Designing a minibinder against an RlpA-like protein

How can a small protein grip a surface that mixes acidic loops, exposed backbone and patches of nonpolar side chains? Polar groups give up water when buried and need new partners, while nonpolar ones need a close fit. The target is the RlpA-like protein double-psi beta-barrel domain-containing protein of Allacma fusca.

Target sequence: MAGYQTLLVLSLCFMAGSQAAKCVYYGSPSETGEQTATGESFNPMGMTTAALPYLPFGTMLQVTNQRTGGSIVVRVNDRFGAPPSEDTLDLTYGAFGALANHDDGVFPCTYTIMN

Starting binder, 71 residues: MRIISVSVYEEDGRLRALVRVRGGRLRSDDEDVEVLPGSRPRRTLVYVGPDFESREEARRVAEEIARRLAQ

Predicted structure:
């Protein structure tokens, strides 16, 4: 079995533009008065997320819960304090709640960049 | 430092835990523990990834690890 399929380019050729990720959340309904990385006021019930730097602020993501197929759209407006080892979206409390029970804490998700 | 929540979830047939911790800066060299500073100043996420045999064990161990790291 020859696995000489080389190359560099294979790591960039993923299908369909969807990305697998972990979806987690931050904030609580009463949490106010703080700013996101963009400087806007944090809205725990908004449809926004923190994301890795290769997703520019303002990027719109369609996020799908892989267990249920449920889907929402969020805007990237925040950052992690340090990059996670896995691709991760830190959804607002409200955005997470639209896709899963908060007691779940984490769910496998995919996202695609919307134009 | 305060533990906000502990979630136990299944991934690839194994039980894992996620601890949300408010306050402090946490670090770990343990290969079974990943500390992810969340969106500031809100939470640090502590993934605890050794195999657990029950949800109760996962919860207890994850809480202990998070408290230890907060020192």
């Amino acid at each position: 079995m020859a696995g000489y399929q080389t190359l560099l380019v294979l790591s960039l050729c993923f299908m369909a533009g969807s990305q697998a990720a972990k979806c987690v959340y931050y904030g609580s309904p009463s949490e106010t008065g703080e700013q996101t990385a963009t400087g806007e006021s944090f809205n725990p019930m908004g449809m926004t997320t923190a994301a890795l730097p290769y997703l520019p602020f303002g990027t719109m993501l369609q996020v799908t819960n892989q267990r249920t197929g449920g889907s929402i759209v969020v805007r990237v407006n925040d950052r992690f304090g340090a990059p996670p080892s896995e691709d991760t979206l830190d959804l607002t409390y409200g955005a997470f709640g639209a896709l899963a029970n908060h007691d779940d804490g984490v769910f496998p998700c995919t996202y695609t960049i919307m134009n | 430092m305060r533990i906000i929540s502990v979630s136990v979830y299944e991934e690839d047939g194994r039980l894992r835990a996620l601890v949300r911790v408010r306050g402090g800066r946490l670090r770990s060299d343990d290969e079974d523990v990943e500390v992810l500073p969340g969106s500031r100043p809100r939470r640090t996420l502590v993934y605890v990834g050794p195999d657990f045999e029950s949800r109760e064990e996962a919860r207890r161990v994850a809480e202990e690890i998070a408290r230890r790291l907060a020192q």

All structures here, and all verdicts on binding, come from computation rather than measurement. Each design is made from the best so far, called the reference, and compared with it. Residues belong to the binder unless marked as the target's.

What does E11P/L18Y/S39D/R40Q do? E11 pairs with target K22, L18 rests on target V106, S39 lies against target Y26, and R40 grazes target Q35.

Result: Binding is predicted to weaken greatly, and no reliable pose emerges. Proline may disrupt the first strand as well as removing a salt bridge, but any of the edits could contribute.

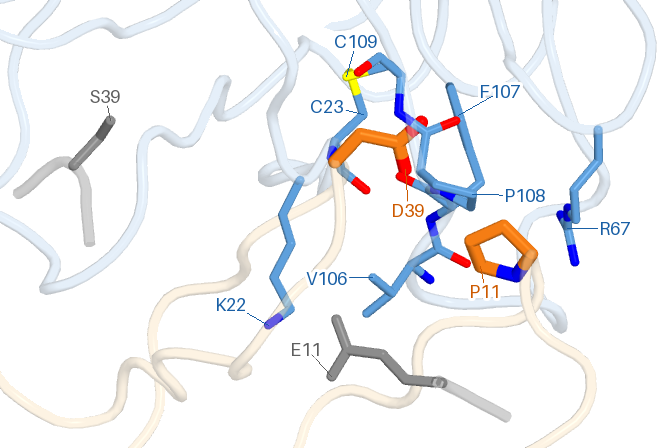
S39D and E11P laid onto the earlier pose, with old side chains gray, new ones orange and target residues, including K22, R67 and V106, blue. In every panel, a dashed line is a polar contact in that particular model; the text counts only contacts that most of the models share.

What follows from S7H/L36I/S39A/Y47F? S7 barely reaches target D103, D104 and G105, L36 covers target F80 and P84, S39 meets target Y26, and Y47 lies against target K22.

Result: Predicted binding strengthens greatly, and this becomes the reference. H7 settles against those same residues and hydrogen-bonds to the backbone of target D103, while the A39 backbone bonds to target D90. I36 and F47 keep target P84 and K22, respectively. Histidine's longer reach plausibly helps, though its share is not isolated.

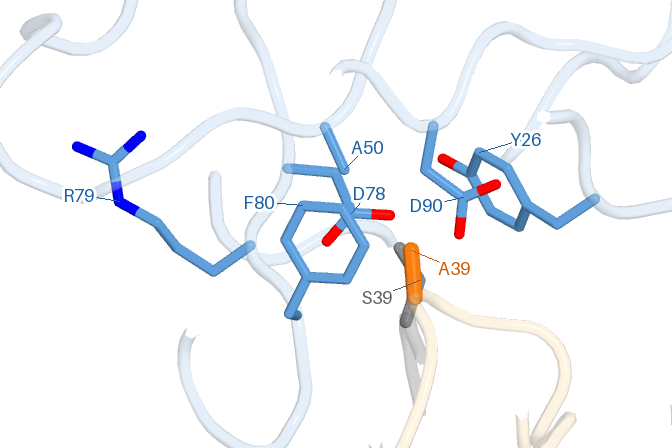
S39A beside target Y26, F80 and D90.

How does G49Y/P50R fare? Neither loop residue has a steady target contact.

Result: The pair is predicted to strengthen binding and is carried forward. Y49 hydrogen-bonds to target K22, R50 stays free, and R40 gains packing against target E34. Tyrosine may extend the interface where glycine has no side chain to offer.

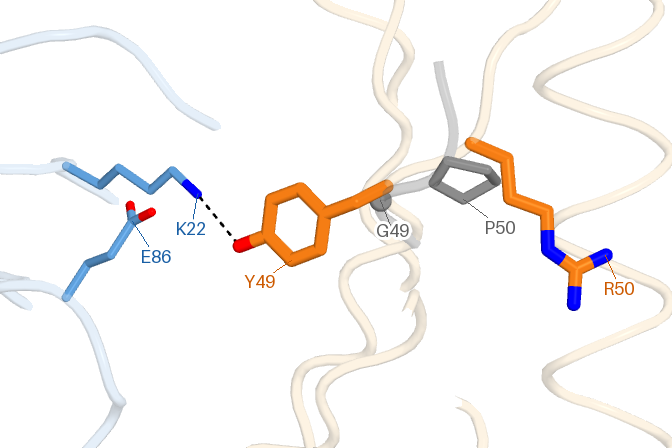
G49Y and P50R with target K22 and E86.

What about the loop edits A39D/R40D? A39 contacts target Y26 and D90, while R40 lies across target Y26 and F42 and forms a salt bridge with target E34.

Result: Modelled binding weakens. D39 sits near target D78 and D40 near target E34, so repulsion between like charges is the likely cost.

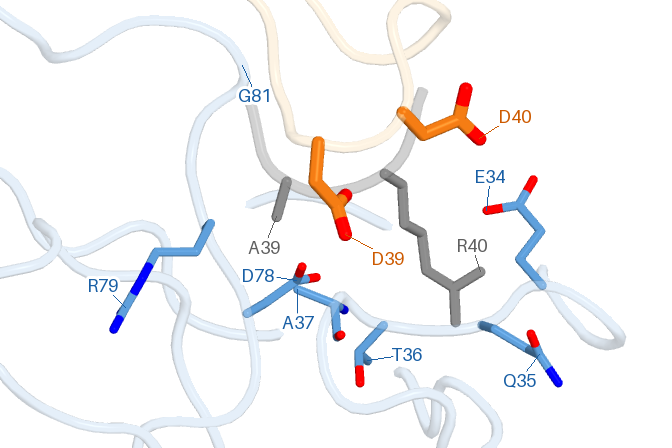
A39D and R40D near target E34 and D78, with the old binder laid onto the new pose.

How does E10Y/I36L/A39W/R40I compare? The E10 backbone bonds to target R67, I36 covers target F80 and P84, and A39 and R40 both touch target Y26.

Result: Predicted binding is essentially unchanged, so the reference stays. Y10 and L36 preserve their contacts, and I40 keeps arginine's packing. W39 gains a backbone bond to target R79, while G38 loses its own to target G81. R42 and R43 now pair with target E34, so gains may offset losses.

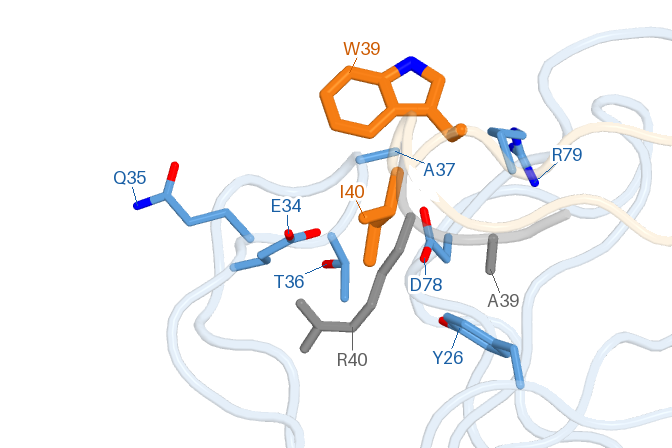
A39W and R40I near target Y26, A37 and R79, with the old binder laid onto the new pose.

What happens with Y9W/E34L/I36M/F47T? These strand residues touch, in order, target V106, S85, the F80 and P84 patch, and K22.

Result: The edits are predicted to weaken binding sharply, leaving no dependable pose. Leucine cannot reproduce glutamate's hydrogen bonds to target S85, one possible cause among several.

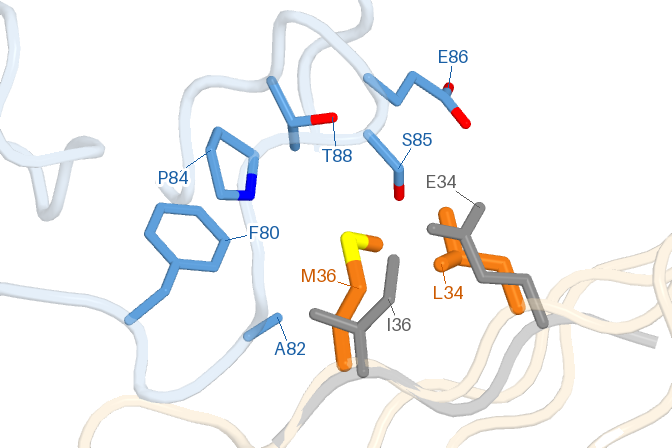
I36M and E34L beside target F80, P84 and S85.

What does H7D/E34D change? H7 hydrogen-bonds to the backbone of target D103, and E34 to both backbone and side chain of target S85.

Result: Binding is expected to weaken. D7 retains only target G105, and D34 hardly reaches target S85. Aspartate is probably too short at 34 and poorly matched to the acidic loop facing 7.

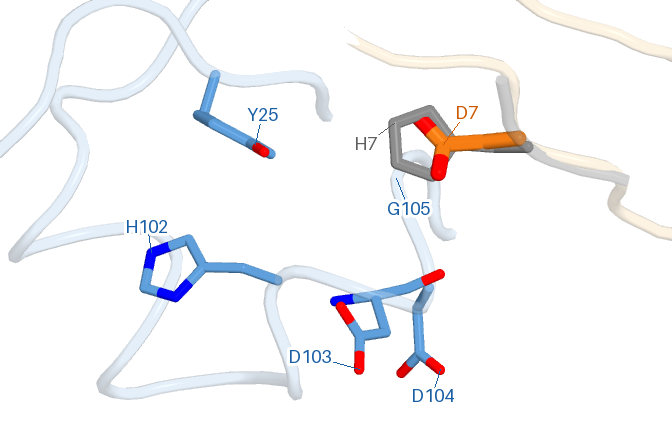
H7D beside target D103, D104 and G105.

Where does P37D/R40N/Y49R lead? P37 rests on target G81 and A82, R40 pairs with target E34, and Y49 bonds to target K22.

Result: It leads to weaker predicted binding. D37 keeps proline's contacts, but N40 only skims the surface and R49 brings positive charge near target K22, making those two the likelier causes.

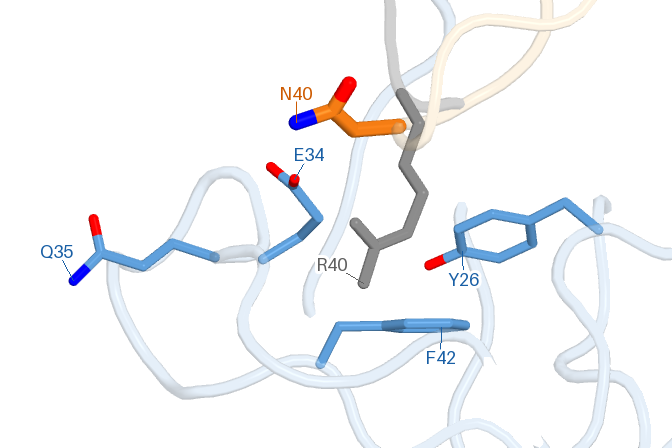
R40N with target Y26, E34 and F42.

How does H7S/R40N/R43F perform? H7 lies along target D103 to G105, while R40 and R43 pair with target E34 and E31, respectively.

Result: Computed binding weakens. S7 and F43 make only glancing contact, although N40 bonds to target E31 and R42 takes over both salt bridges. The lost histidine contacts may be what goes uncompensated.

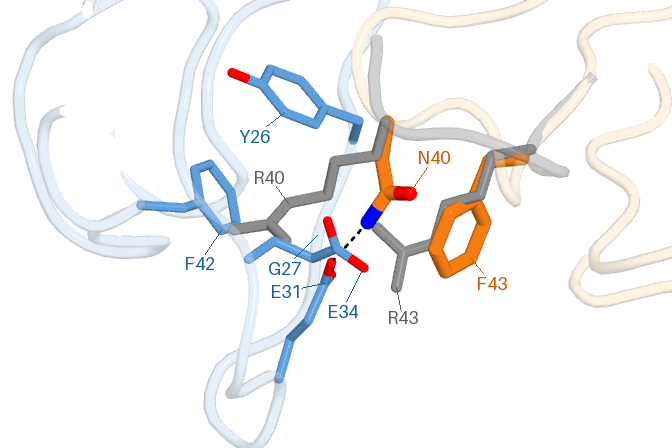
R40N and R43F near target Y26, E31 and E34.

What comes of H7R/Y9G/R40E? H7 meets the loop around target D103, Y9 covers target V106, and R40 pairs with target E34.

Result: A large weakening of binding is predicted. R7 bonds to target Y25 instead, G9 leaves target V106, and E40 merely brushes target Q35. Lost packing and a reversed charge probably add up.

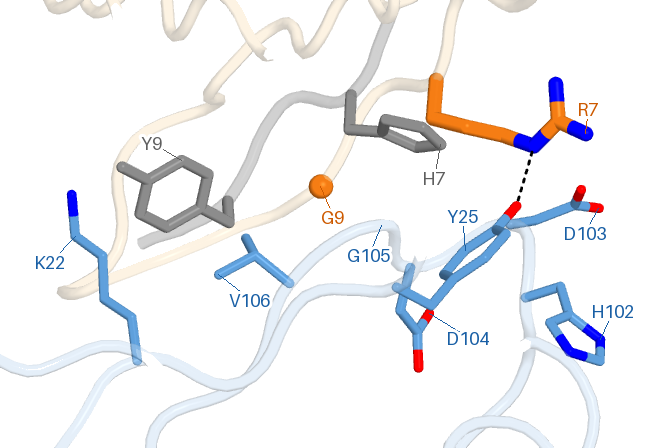
H7R and Y9G with target Y25, D104 and V106.

What is the effect of E10Y/R20M/G38F/F47Y? E10 bonds to target R67, R20 to the backbone of target Y25, and G38 to that of target G81. F47 leans on target K22.

Result: Predicted binding is far weaker, with no trustworthy pose. Methionine lacks arginine's side-chain hydrogen-bond donors, and phenylalanine may crowd the close backbone approach at 38.

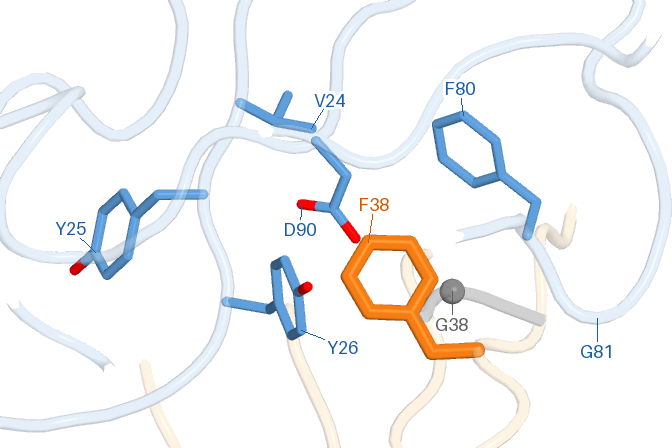
G38F laid onto the earlier pose, near target Y26, F80 and G81.

How does Y9W/L18F/R40V/Y49L turn out? Y9 and L18 share target V106, R40 pairs with target E34, and Y49 bonds to target K22.

Result: This set is predicted to weaken binding greatly. W9 and F18 still reach target V106, but V40 scarcely touches the target, and both L49 and E11 lose target K22. Those losses may outweigh anything the larger rings offer.

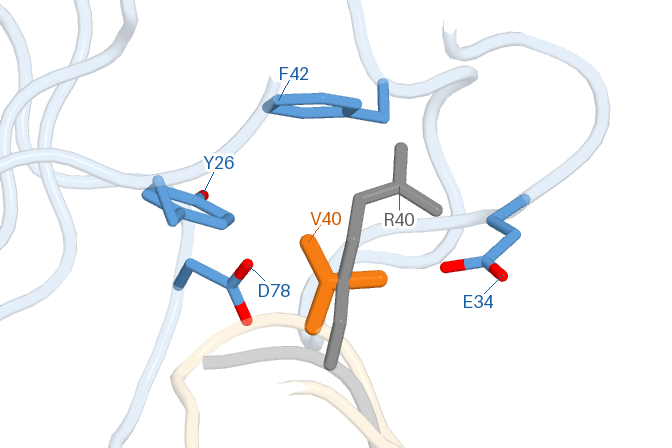
R40V beside target Y26, E34 and F42.

What does E34D/I36N do to the third strand? E34 bonds to target S85, and I36 covers target F80 and P84.

Result: Modelled binding weakens greatly. D34 loses the bond to the backbone of target S85, N36 loses target F80, and P37 loses its backbone bond to target G81. A shorter acid and a polar group on a nonpolar patch may unseat the strand.

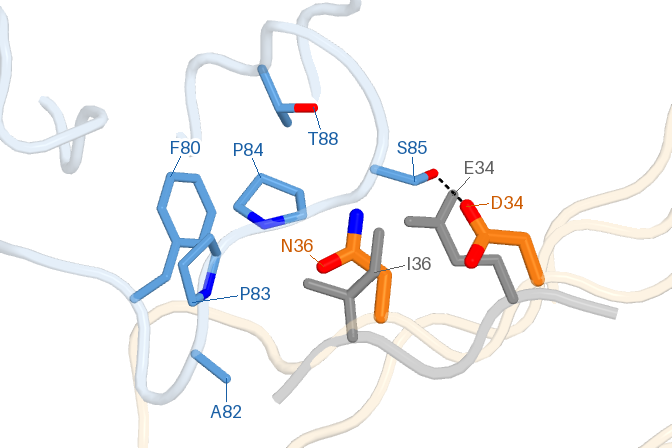
I36N and E34D with target F80, P84 and S85.

And A39G/L45H? A39 contacts target Y26 and D90, while L45, on the fourth strand, grazes target V24 and F80.

Result: Binding is predicted to hold steady, and the reference stays. G39 keeps the bond to target D90, and H45 meets target V24 and bonds to target D90. These gains may be cancelled as positions 39 and 40 leave target Y26 and R40 loses its salt bridge.

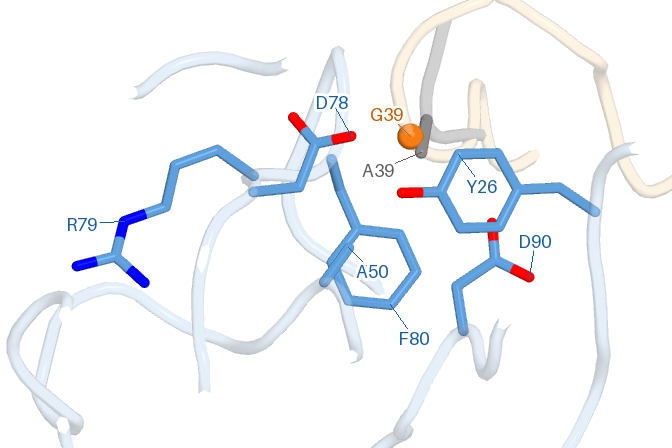
A39G near target Y26, D78 and D90.

What follows from I36V/A39Y/Y49L? I36 covers target F80 and P84, A39 contacts target Y26 and D90, and Y49 bonds to target K22.

Result: Weaker binding is predicted. V36 keeps its contacts, Y39 shifts to target A37 and R79, and R40 leaves target Y26 and F42. Since an earlier design tolerates bulky W39, the bond lost at 49 may matter more than size at 39.

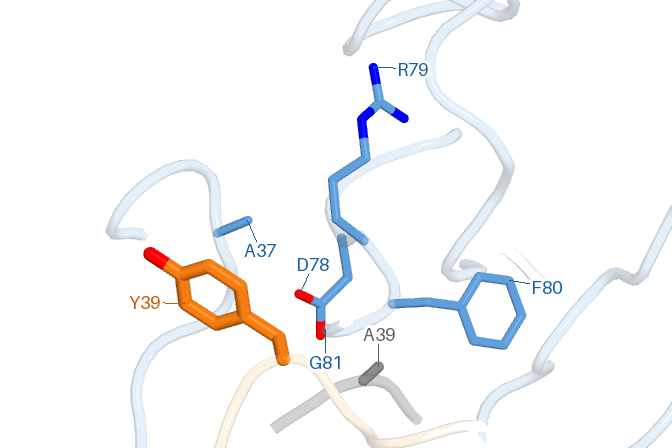
A39Y near target A37 and R79, with the old binder laid onto the new pose.

How does G38E/R40D/F47Y fare? G38 bonds to the backbone of target G81, R40 pairs with target E34, and F47 rests on target K22.

Result: Binding is predicted to weaken severely, and the pose is uncertain. Two added acids probably clash with the negative charge around target E34 and D90.

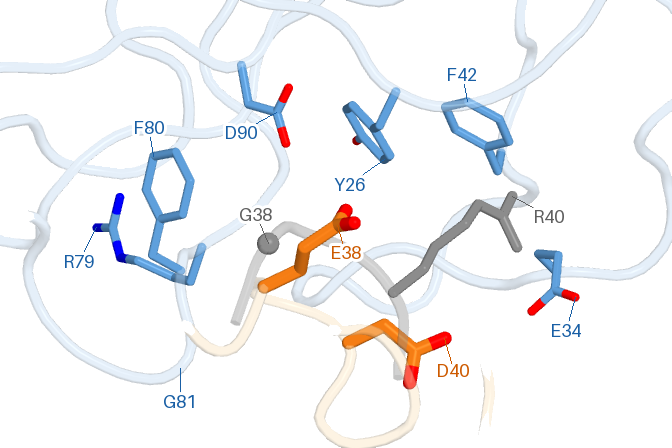
R40D and G38E with target E34, G81 and D90.

What about R16H/E31A/R42G? None of these residues, one in a strand and two in loops, touches the target steadily.

Result: The edits are predicted to strengthen binding and join the reference. The new residues also make no steady contact. Elsewhere, R40 gains a salt bridge to target E31 and E11 loses its own to target K22. The contacts do not clearly explain the gain.

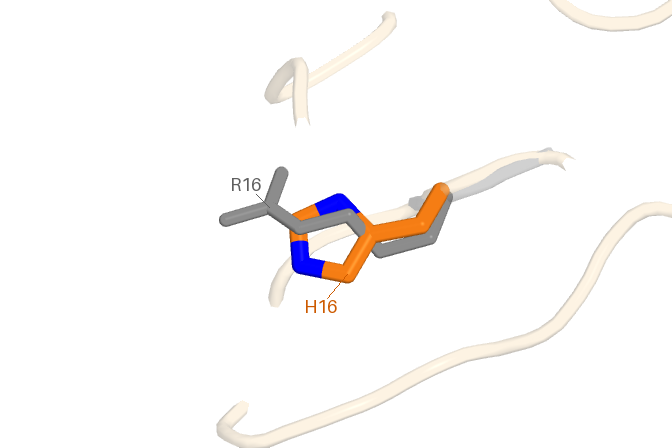
R16H, with no target residue close enough to draw.

What does R43D/A66V do? R43 pairs with target E31, and A66, in the helix, has no steady target contact.

Result: Predicted binding strengthens, and both edits are kept. Neither new residue holds the target, but H7 moves its hydrogen bond to the backbone of target H102 and gains target Y25, while L18 gains target V24. The effect may be indirect, and the lost salt bridge appears dispensable.

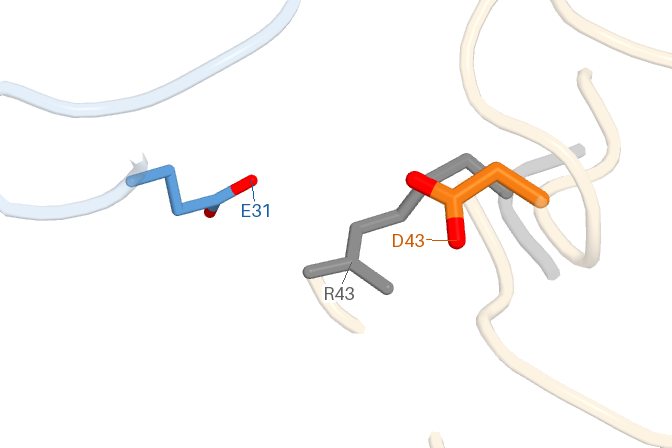
R43D with target E31.

This design is the best overall, with far stronger predicted binding than the start. It carries S7H/R16H/E31A/L36I/S39A/R42G/R43D/Y47F/G49Y/P50R/A66V.

Final sequence: MRIISVHVYEEDGRLHALVRVRGGRLRSDDADVEVIPGARPGDTLVFVYRDFESREEARRVAEEIVRRLAQ

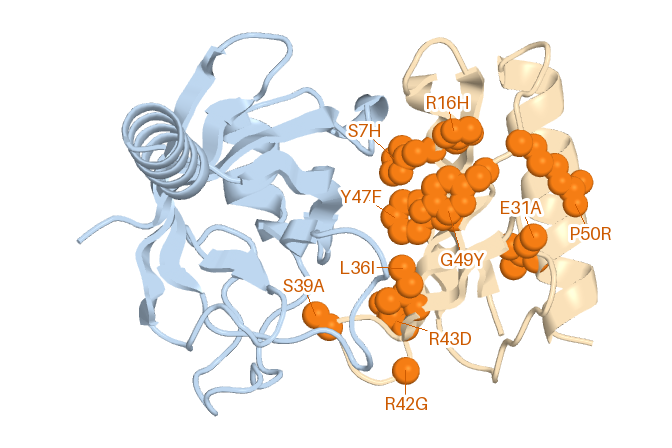
The final complex, with the target pale blue, the binder pale orange and side chains that differ from the start as orange spheres.

Because edits come in groups, preferences at single positions are inferences. The predictions favor histidine at 7 against the target's H102 to G105 loop, with Y9 and L18 covering target V106 and R20 reaching target Y25 and D90. They favor glutamate's reach at 34 for target S85, a nonpolar side chain at 36 for target P84, and backbone bonds from P37 and G38 to target G81. Alanine suits 39, though there is some latitude. Arginine at 40 complements target E31 and E34, while F47 and Y49 hold target K22. The predictions disfavor acids at 7 and 38 to 40, a shortened side chain at 34, bulk at 38, and loss of the hydrogen bond at 49.